# Nanobody mutations at the interface with L antigen family member 3

Target, L antigen family member 3 from Eutheria: MRWCLNRIPASTLSVPFRSPQDADIARGSLAPDAEPHRGVLRRELVVNGSYLAVRWTAEDPRILRISVLSFLDQLALVLRTIQRFGPPV

Starting nanobody binder, numbered sequentially along the chain: ELQLVESGGGLVQAGGSLTVSCAASGDLSDDDPMGWSRQAPGKERELVAEIHFGGVTLYADTVKGRFTISRDNAKNTLYLQMNSLKPEDTAMYYCAADQRRGGRTNTHWGQGTQVTVSG

In silico complex, binder last:
């Protein structure tokens, strides 16, 4: 997926959920992919209330951009799954 | 054709607040990403904030904690609430959207709205 604005100067995302339970489910589903590039990239996932905060640390902006885009693709699949099987709010 | 029209720019004192808006008309899905970029005279255009499917947001580090992006899908309108404004925030602010159609993604830009922060 190509990045819509062609630049990513940011190192964090905020993902809203309808409940803290859904945010924690998403964190658990995404956590196994926390090291995408041989230790030159760190990805941290933290649940704050009904939000999932995602933070990347990388020295290379290109690796950062690729990792953010890859995460968004994975997140889309996780969100689709939670909506399909999640409890009503 | 998708059209993006920004409004709400103006002159504001340092420390003040301002909201800019972007009205979208045409073929745009609620899941298509939208965002704000800005360009000061003599500088490259830089990302300010994006909003993606499911309300996922991303901010430039220089505006995080001060700016809030939001989207009203019923009105097909994108917003940027800017608080604690600094002279460095002075720029032309552009709305953008990535339209997905037929397996292709087309990026559309508005004409921009000027924000001037006097200090």
């Amino acid at each position: 997926m190509r990045w819509c604005l062609n630049r990513i100067p940011a190192s964090t995302l905020s993902v809203p959920f309808r409940s803290p339970q859904d945010a924690d489910i998403a964190r658990g589903s995404l956590a196994p992919d926390a090291e995408p590039h041989r230790g030159v990239l760190r990805r941290e996932l933290v649940v704050n209330g009904s939000y999932l905060a995602v933070r990347w640390t990388a020295e290379d902006p290109r690796i950062l951009r690729i990792s953010v885009l890859s995460f968004l693709d994975q997140l889309a699949l996780v969100l689709r799954t939670i909506q399909r099987f999640g409890p009503p709010v | 054709e998708l059209q993006l029209v920004e409004s709400g720019g103006g002159l504001v004192q340092a420390g003040g607040s301002l909201t800019v808006s972007c009205a979208a008309s045409g073929d745009l899905s609620d899941d298509d990403p939208m965002g704000w970029s800005r360009q000061a005279p003599g500088k490259e255009r830089e990302l300010v904030a994006e909003i993606h499917f499911g309300g996922v947001t991303l901010y430039a580090d220089t505006v995080k904690g001060r700016f809030t992006i939001s989207r009203d899908n019923a009105k097909n309108t994108l917003y940027l609430q800017m608080n604690s404004l600094k002279p460095e925030d002075t720029a032309m602010y552009y709305c953008a959207a990535d339209q997905r159609r037929g397996g292709r993604t087309n990026t559309h830009w508005g004409q921009g709205t000027q924000v001037t922060v006097s200090g």

All structures and binding outcomes here are computed predictions, not measurements.

## Round 1

How do G to Y at position 35 and G to E at position 54 rate as a change to predicted binding? Harmful, most likely.

The binder's G35, in CDR1, has no steady target contact, and its G54, in CDR2, only grazes target P16. The variant cannot be placed reliably, so contacts do not explain the loss. Either glycine may sit where a side chain fits poorly. The starting design remains the parent sequence.

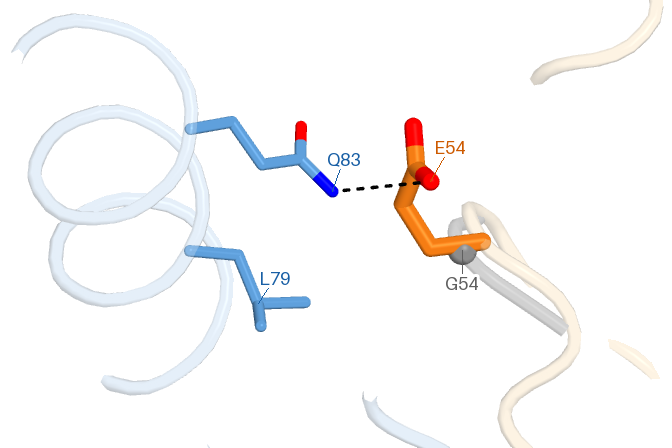
G to E at position 54 near target L79 and Q83, with the old residue gray, the new one orange and the target's residues blue. Each close-up shows one of several predicted models, with close polar atoms joined by dashes; only those that persist from model to model count as bonds in the text.

## Round 2

Is the variant with G to R at position 55 predicted to be better, worse or tied? Better.

In CDR2, G55 only brushes target S14 and P16, whereas arginine rests against P16, plausibly using the nonpolar stretch of its long side chain. Elsewhere, binder L58 meets target S11, binder Y59 gains a backbone hydrogen bond with target T12, and binder D61 forms a salt bridge with the target's own R55. Binder K64 loses its hydrogen bond to T12. The benefit may therefore be spread along the interface. The mutation is carried forward.

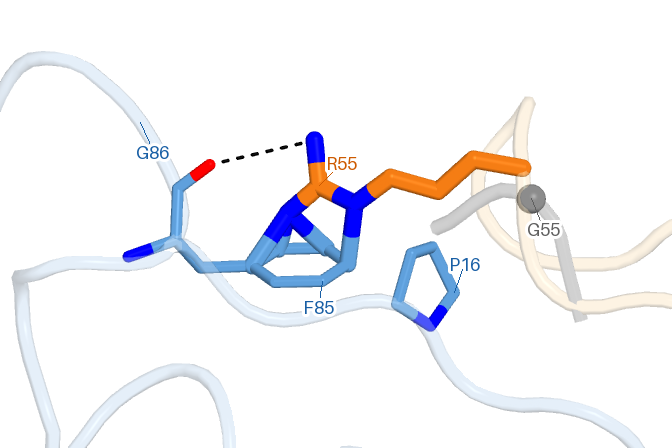
G to R at position 55, with target P16, F85 and G86.

## Round 3

Is complex formation favored or disfavored by T to L at position 57 with L to W at position 58? Strongly disfavored, the prediction says.

In the parent's CDR2, T57 hydrogen-bonds backbone to backbone with S14 on a target strand, while L58 lies against target S11, L13 and V68. The variant has no dependable binding arrangement. Disturbed strand pairing or crowding by tryptophan could be responsible, and neither mutation is kept.

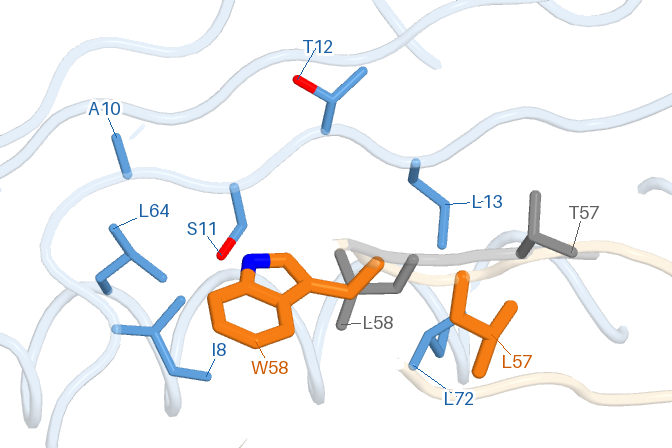
T to L at position 57 and L to W at position 58, overlaid on the parent's pose near target S11, T12 and L13.

## Round 4

Would V to I at position 56 with T to Q at position 107 disrupt binding? Yes, predicted binding is severely disrupted.

Binder V56 nestles among target L13, V15 and L75, a nonpolar patch spanning strand and helix. T107, in CDR3, scarcely reaches target M1 and R2. Valine's closer involvement makes its replacement a suspect, but the variant yields no trustworthy complex and the two effects cannot be separated. The parent sequence stands.

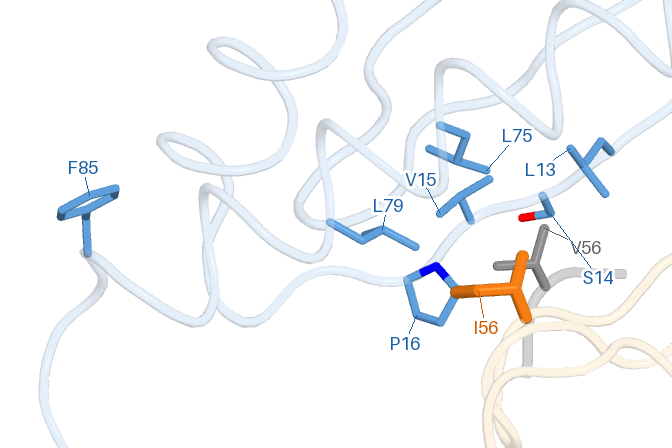
V to I at position 56, with target L13, V15 and L75.

## Round 5

Which label fits F to Y at position 53 with Y to W at position 59: beneficial, detrimental or neutral? Beneficial, as modelled.

In CDR2, F53 covers the target's helical L72, L75, A76 and L79. Tyrosine keeps only L72 and A76, but its hydroxyl allows a hydrogen bond to the backbone of L72. Binder position 59 retains its backbone bond with target T12, and binder L58 loses touch with target S11. Neither mutation can take sole credit, and both enter the parent sequence.

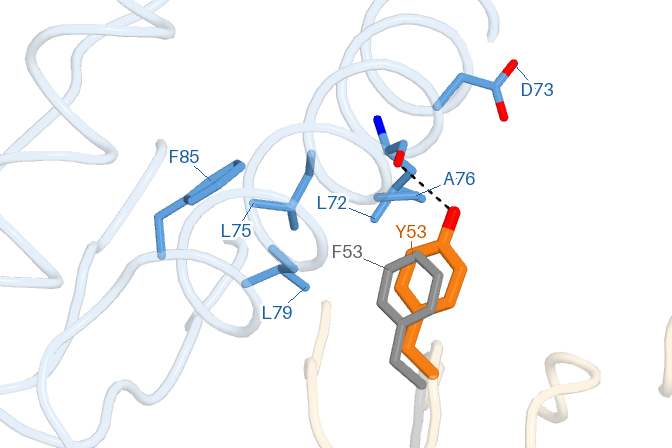
F to Y at position 53, with target L72, L75, A76 and L79.

## Round 6

How do Y to F at position 53 and L to N at position 58 rate for predicted binding? Very harmful, most likely.

Phenylalanine lacks the hydroxyl that bonds to target L72, and asparagine puts a polar amide where leucine meets target L13 and V68. No reliable complex emerges. Since earlier parents accommodate F53, asparagine is the likelier cause, though this pair does not prove it. Both are dropped.

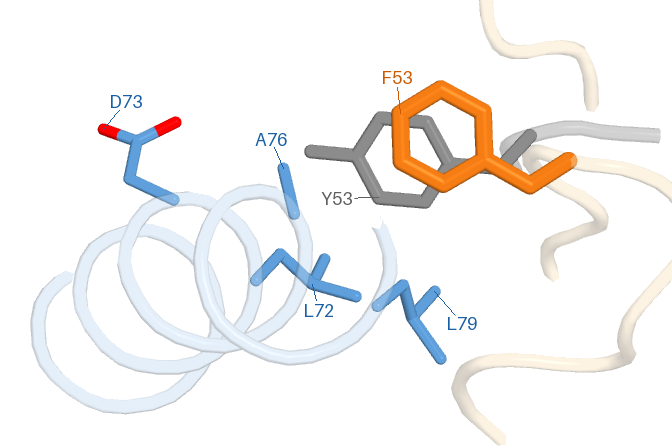
Y to F at position 53, overlaid on the parent's pose near target L72 and A76.

## Round 7

Does V to I at position 56, alone, come out better, worse or tied? Worse, by prediction.

Isoleucine touches the same target residues as valine: L13, V15 and L75. However, binder Y53 loses both its hydrogen bond and its packing with target L72. The extra carbon may overfill a snug site and nudge the loop away from the helix, so even a conservative mutation can cost a neighbor its contacts. V56 stays.

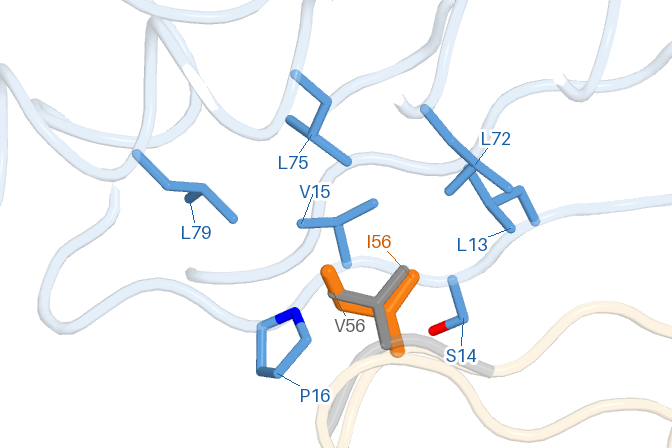
V to I at position 56, with target L13, V15, L72 and L75.

## Round 8

Is complex formation favored or disfavored by H to F at position 52? Disfavored, according to the computation.

H52, in CDR2, leans on target L72. Phenylalanine keeps that contact and adds target L13, while binder L58 regains target S11. These gains do not explain the decline. Histidine's smaller, more polar ring may simply suit the site better, and it is retained.

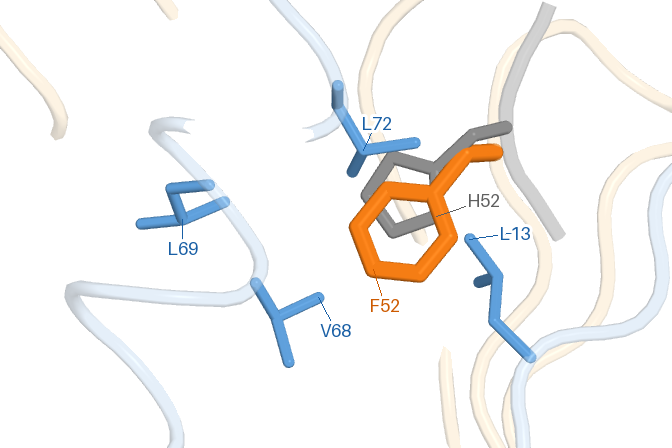
H to F at position 52, with target L13, V68 and L72.

## Round 9

Would Y to W at position 53 disrupt binding? No, it is predicted to enhance binding.

Tryptophan gives up tyrosine's hydrogen bond to the backbone of target L72, but extends the packing from L72 and A76 to L75 and L79. Broad coverage of this nonpolar helix face appears to be worth more than the lost bond. W53 joins the parent sequence.

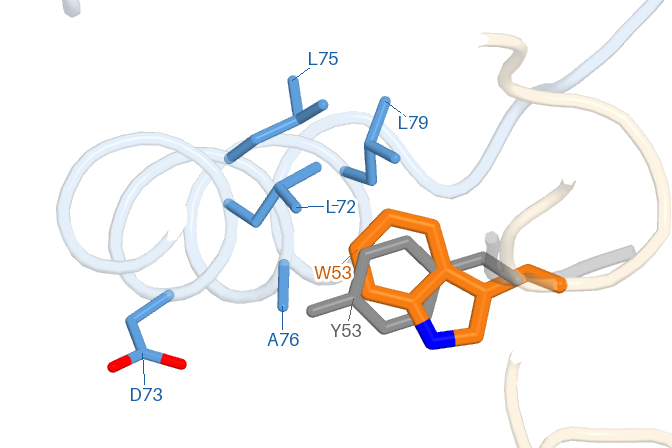
Y to W at position 53, with target L72, L75, A76 and L79.

## Round 10

Is T to R at position 57 beneficial, detrimental or neutral? Highly detrimental to predicted binding.

Binder T57 pairs with target S14 through the backbone, which might suggest that its side chain is free to vary. Yet arginine leaves no credible bound structure. Threonine branches at its beta carbon and favors extended strands, so it may hold the backbone in shape for pairing. The mutation is discarded.

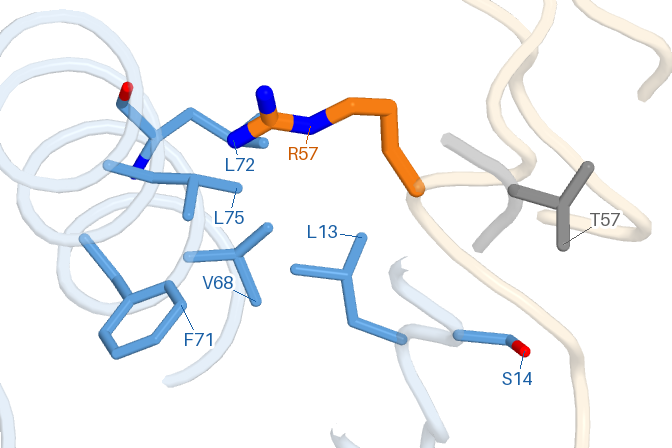
T to R at position 57, overlaid on the parent's pose near target L13, S14 and L72.

## Round 11

How does T to Q at position 57 rate as a change to modelled binding? Very harmful, most likely.

Glutamine is polar and uncharged like threonine, but the variant cannot be positioned with confidence, leaving the backbone bond to target S14 in doubt. Positive charge cannot explain both this result and arginine's. Greater length or lost beta branching could. T57 remains.

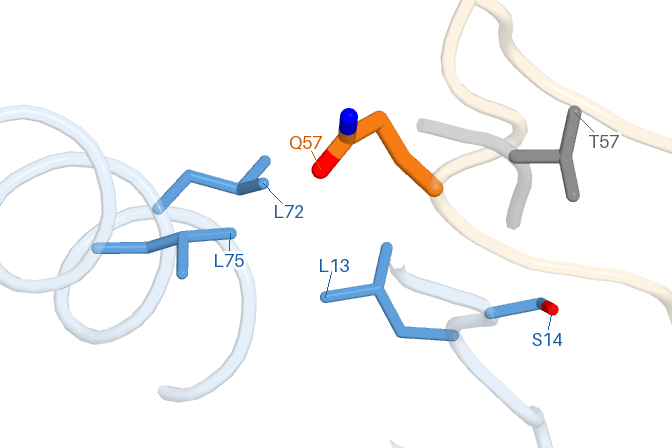
T to Q at position 57, overlaid on the parent's pose near target L13 and S14.

## Round 12

Is the variant with only L to N at position 58 better, worse or tied? Far worse, as computed.

Binder L58 bridges L13 on the target's strand and V68 on its helix. Asparagine is similarly shaped but polar, probably a poor partner for those hydrocarbon side chains, and no convincing complex results. This supports the suspicion from round 6, and L58 is kept.

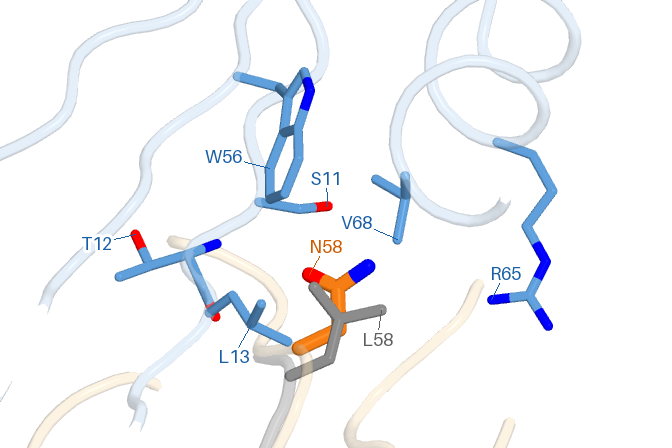
L to N at position 58, overlaid on the parent's pose near target L13 and V68.

## Round 13

Is complex formation favored or disfavored by W to H at position 59? Neither; predicted formation is about the same.

Both binder residues make the backbone hydrogen bond with target T12, and with histidine, binder L58 also reaches target S11. This CDR2 position seems to contribute mainly through its backbone, with ring size mattering little. The parent sequence keeps W59.

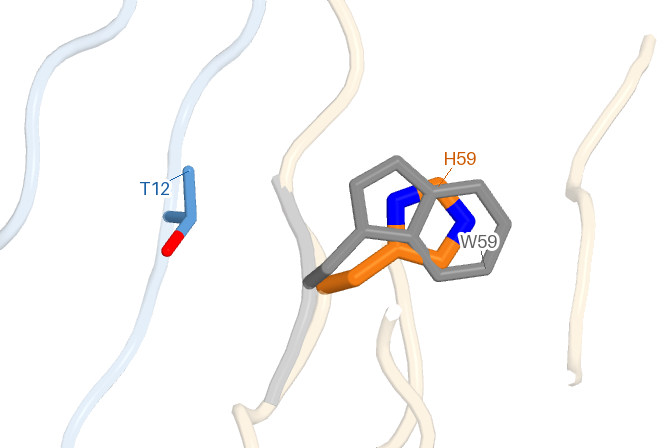
W to H at position 59, with target T12.

## Round 14

Would W to Y at position 53 with R to I at position 55 disrupt binding? Yes, a large disruption is expected.

Tyrosine recovers the hydrogen bond to the backbone of target L72, but tryptophan's broad helix packing shrinks to A76 alone. Isoleucine touches target P16, as arginine does. The binder shifts, bringing its E50, A96 and D98 against target W3, apparently without making up the loss. Round 9 suggests that tyrosine accounts for some of the harm, and isoleucine may add to it. Neither is adopted.

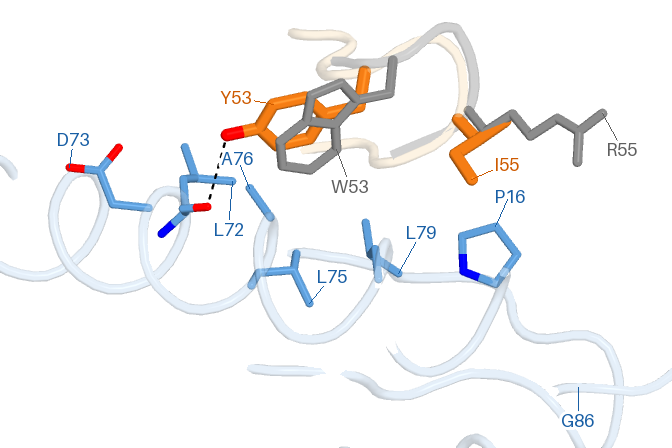
W to Y at position 53 and R to I at position 55, with target P16, L72 and A76.

## Round 15

Which label fits L to I at position 58: beneficial, detrimental or neutral? Detrimental, in the prediction.

Isoleucine preserves the contact with target L13 but exchanges target V68 for L72. It matches leucine in size and nonpolar character, so the site seems sensitive to where the side chain branches. The parent sequence is unchanged.

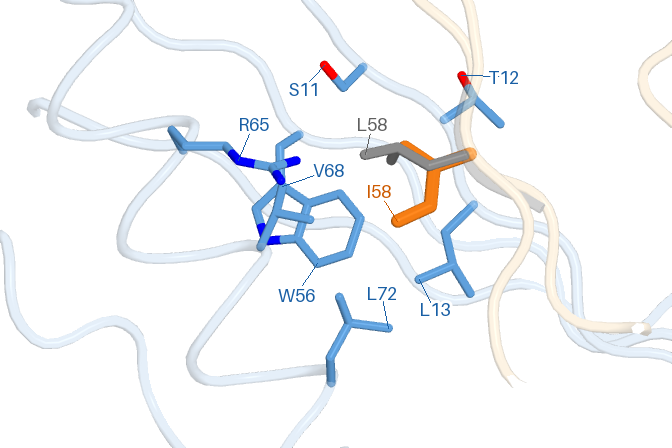
L to I at position 58, with target L13, V68 and L72.

## Round 16

How does L to W at position 58, alone, rate for predicted binding? Very harmful, most likely.

Tryptophan touches target I8 and L13 instead of L13 and V68, and the binder moves. Its W59 gains contact with target S14, but its framework lets go of target T12, losing a hydrogen bond from D61 and packing from K64. K64 also ends up near target R55, another positive charge. The ring is probably too bulky for leucine's place, and L58 stays.

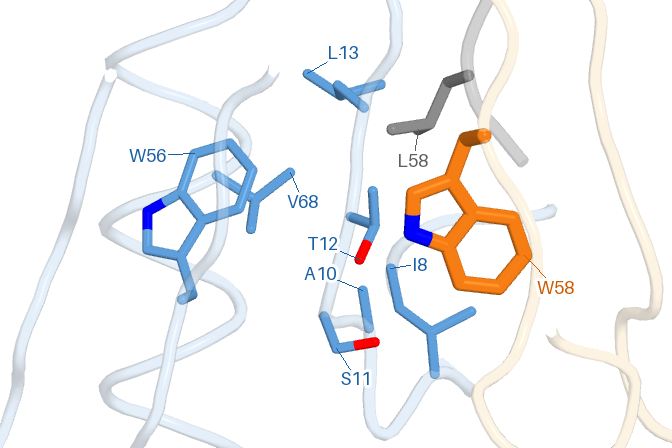
L to W at position 58, with target I8, L13 and V68.

## Round 17

Does T to E at position 57 come out better, worse or tied? Far worse, as modelled.

The parent's backbone pairing with target S14 gives way to an uncertain placement. Positive, neutral and negative replacements all fare badly here, which points to threonine's short, branched shape more than to charge. T57 is retained.

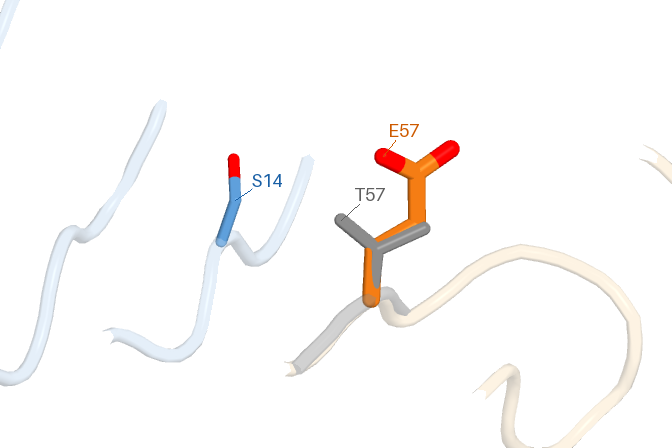
T to E at position 57, overlaid on the parent's pose near target S14.

## Round 18

Is complex formation favored or disfavored by W to V at position 53? It is predicted to be heavily disfavored.

Binder W53 spreads across target L72, L75, A76 and L79, whereas the valine variant finds no well-defined fit. Valine is nonpolar too, but presumably too short to cover this stretch of helix. The parent sequence keeps W53.

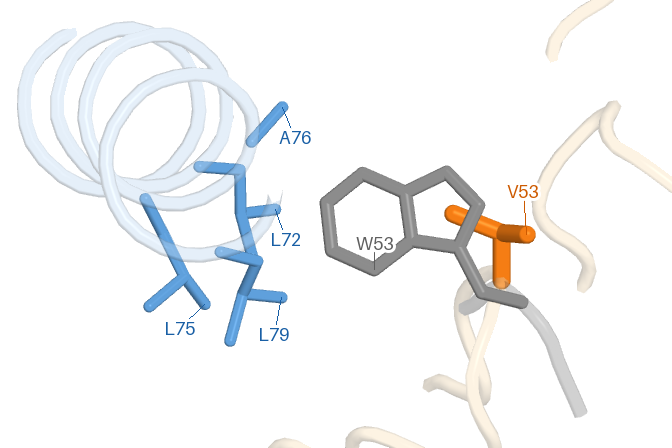
W to V at position 53, with target L72, L75, A76 and L79.

## Round 19

Would L to K at position 58 disrupt binding? Yes, computed binding is badly disrupted.

Lysine brings a charge to the spot where leucine meets target L13 and V68. There is no dependable structure to inspect, but the cost of burying that charge among nonpolar side chains is a reasonable explanation. The mutation is not kept.

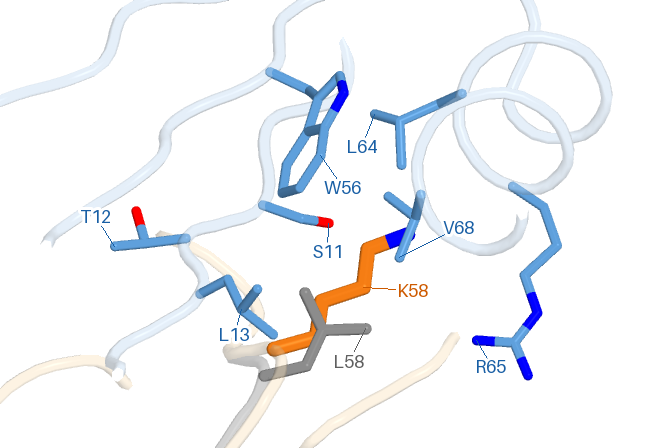
L to K at position 58, overlaid on the parent's pose near target L13, R65 and V68.

## What this target wants from a binder

The best design overall is the parent sequence from round 9: ELQLVESGGGLVQAGGSLTVSCAASGDLSDDDPMGWSRQAPGKERELVAEIHWGRVTLWADTVKGRFTISRDNAKNTLYLQMNSLKPEDTAMYYCAADQRRGGRTNTHWGQGTQVTVSG

It carries F to W at position 53, G to R at position 55 and Y to W at position 59. Its predicted binding is far better than the starting design's, and its interface is modelled with confidence.

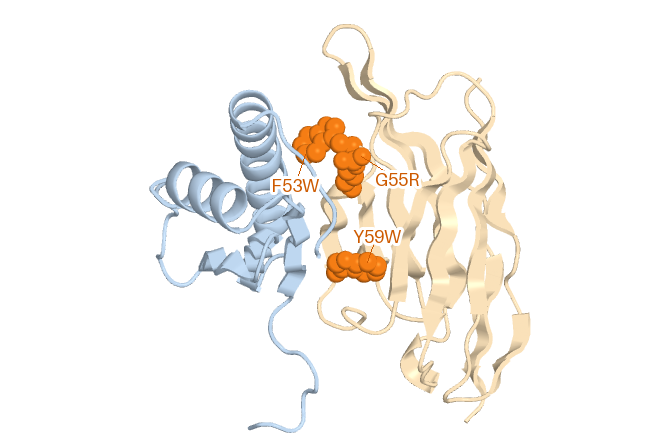
The final complex, with the target pale blue, the binder pale orange and side chains that differ from the start as orange spheres.

The predictions favor a CDR2 that pairs with the target's strand while covering the adjacent nonpolar helix. Binder T57 and W59, with framework D61, make backbone hydrogen bonds to target S14, T12 and A10, respectively. Salt bridges join binder E50 to target R65 and binder D61 to target R55, though no mutation tests them.

On the binder, the preferred side chains are a large aromatic at 53, ideally tryptophan, and closely fitting aliphatics, valine at 56 and leucine at 58. Histidine is favored at 52, arginine at 55 against target P16, and threonine at 57, while 59 accepts tryptophan or histidine. The predictions argue against a small residue at 53, phenylalanine at 52, extra bulk at 56, long side chains at 57, and polar, charged, oversized or differently branched residues at 58.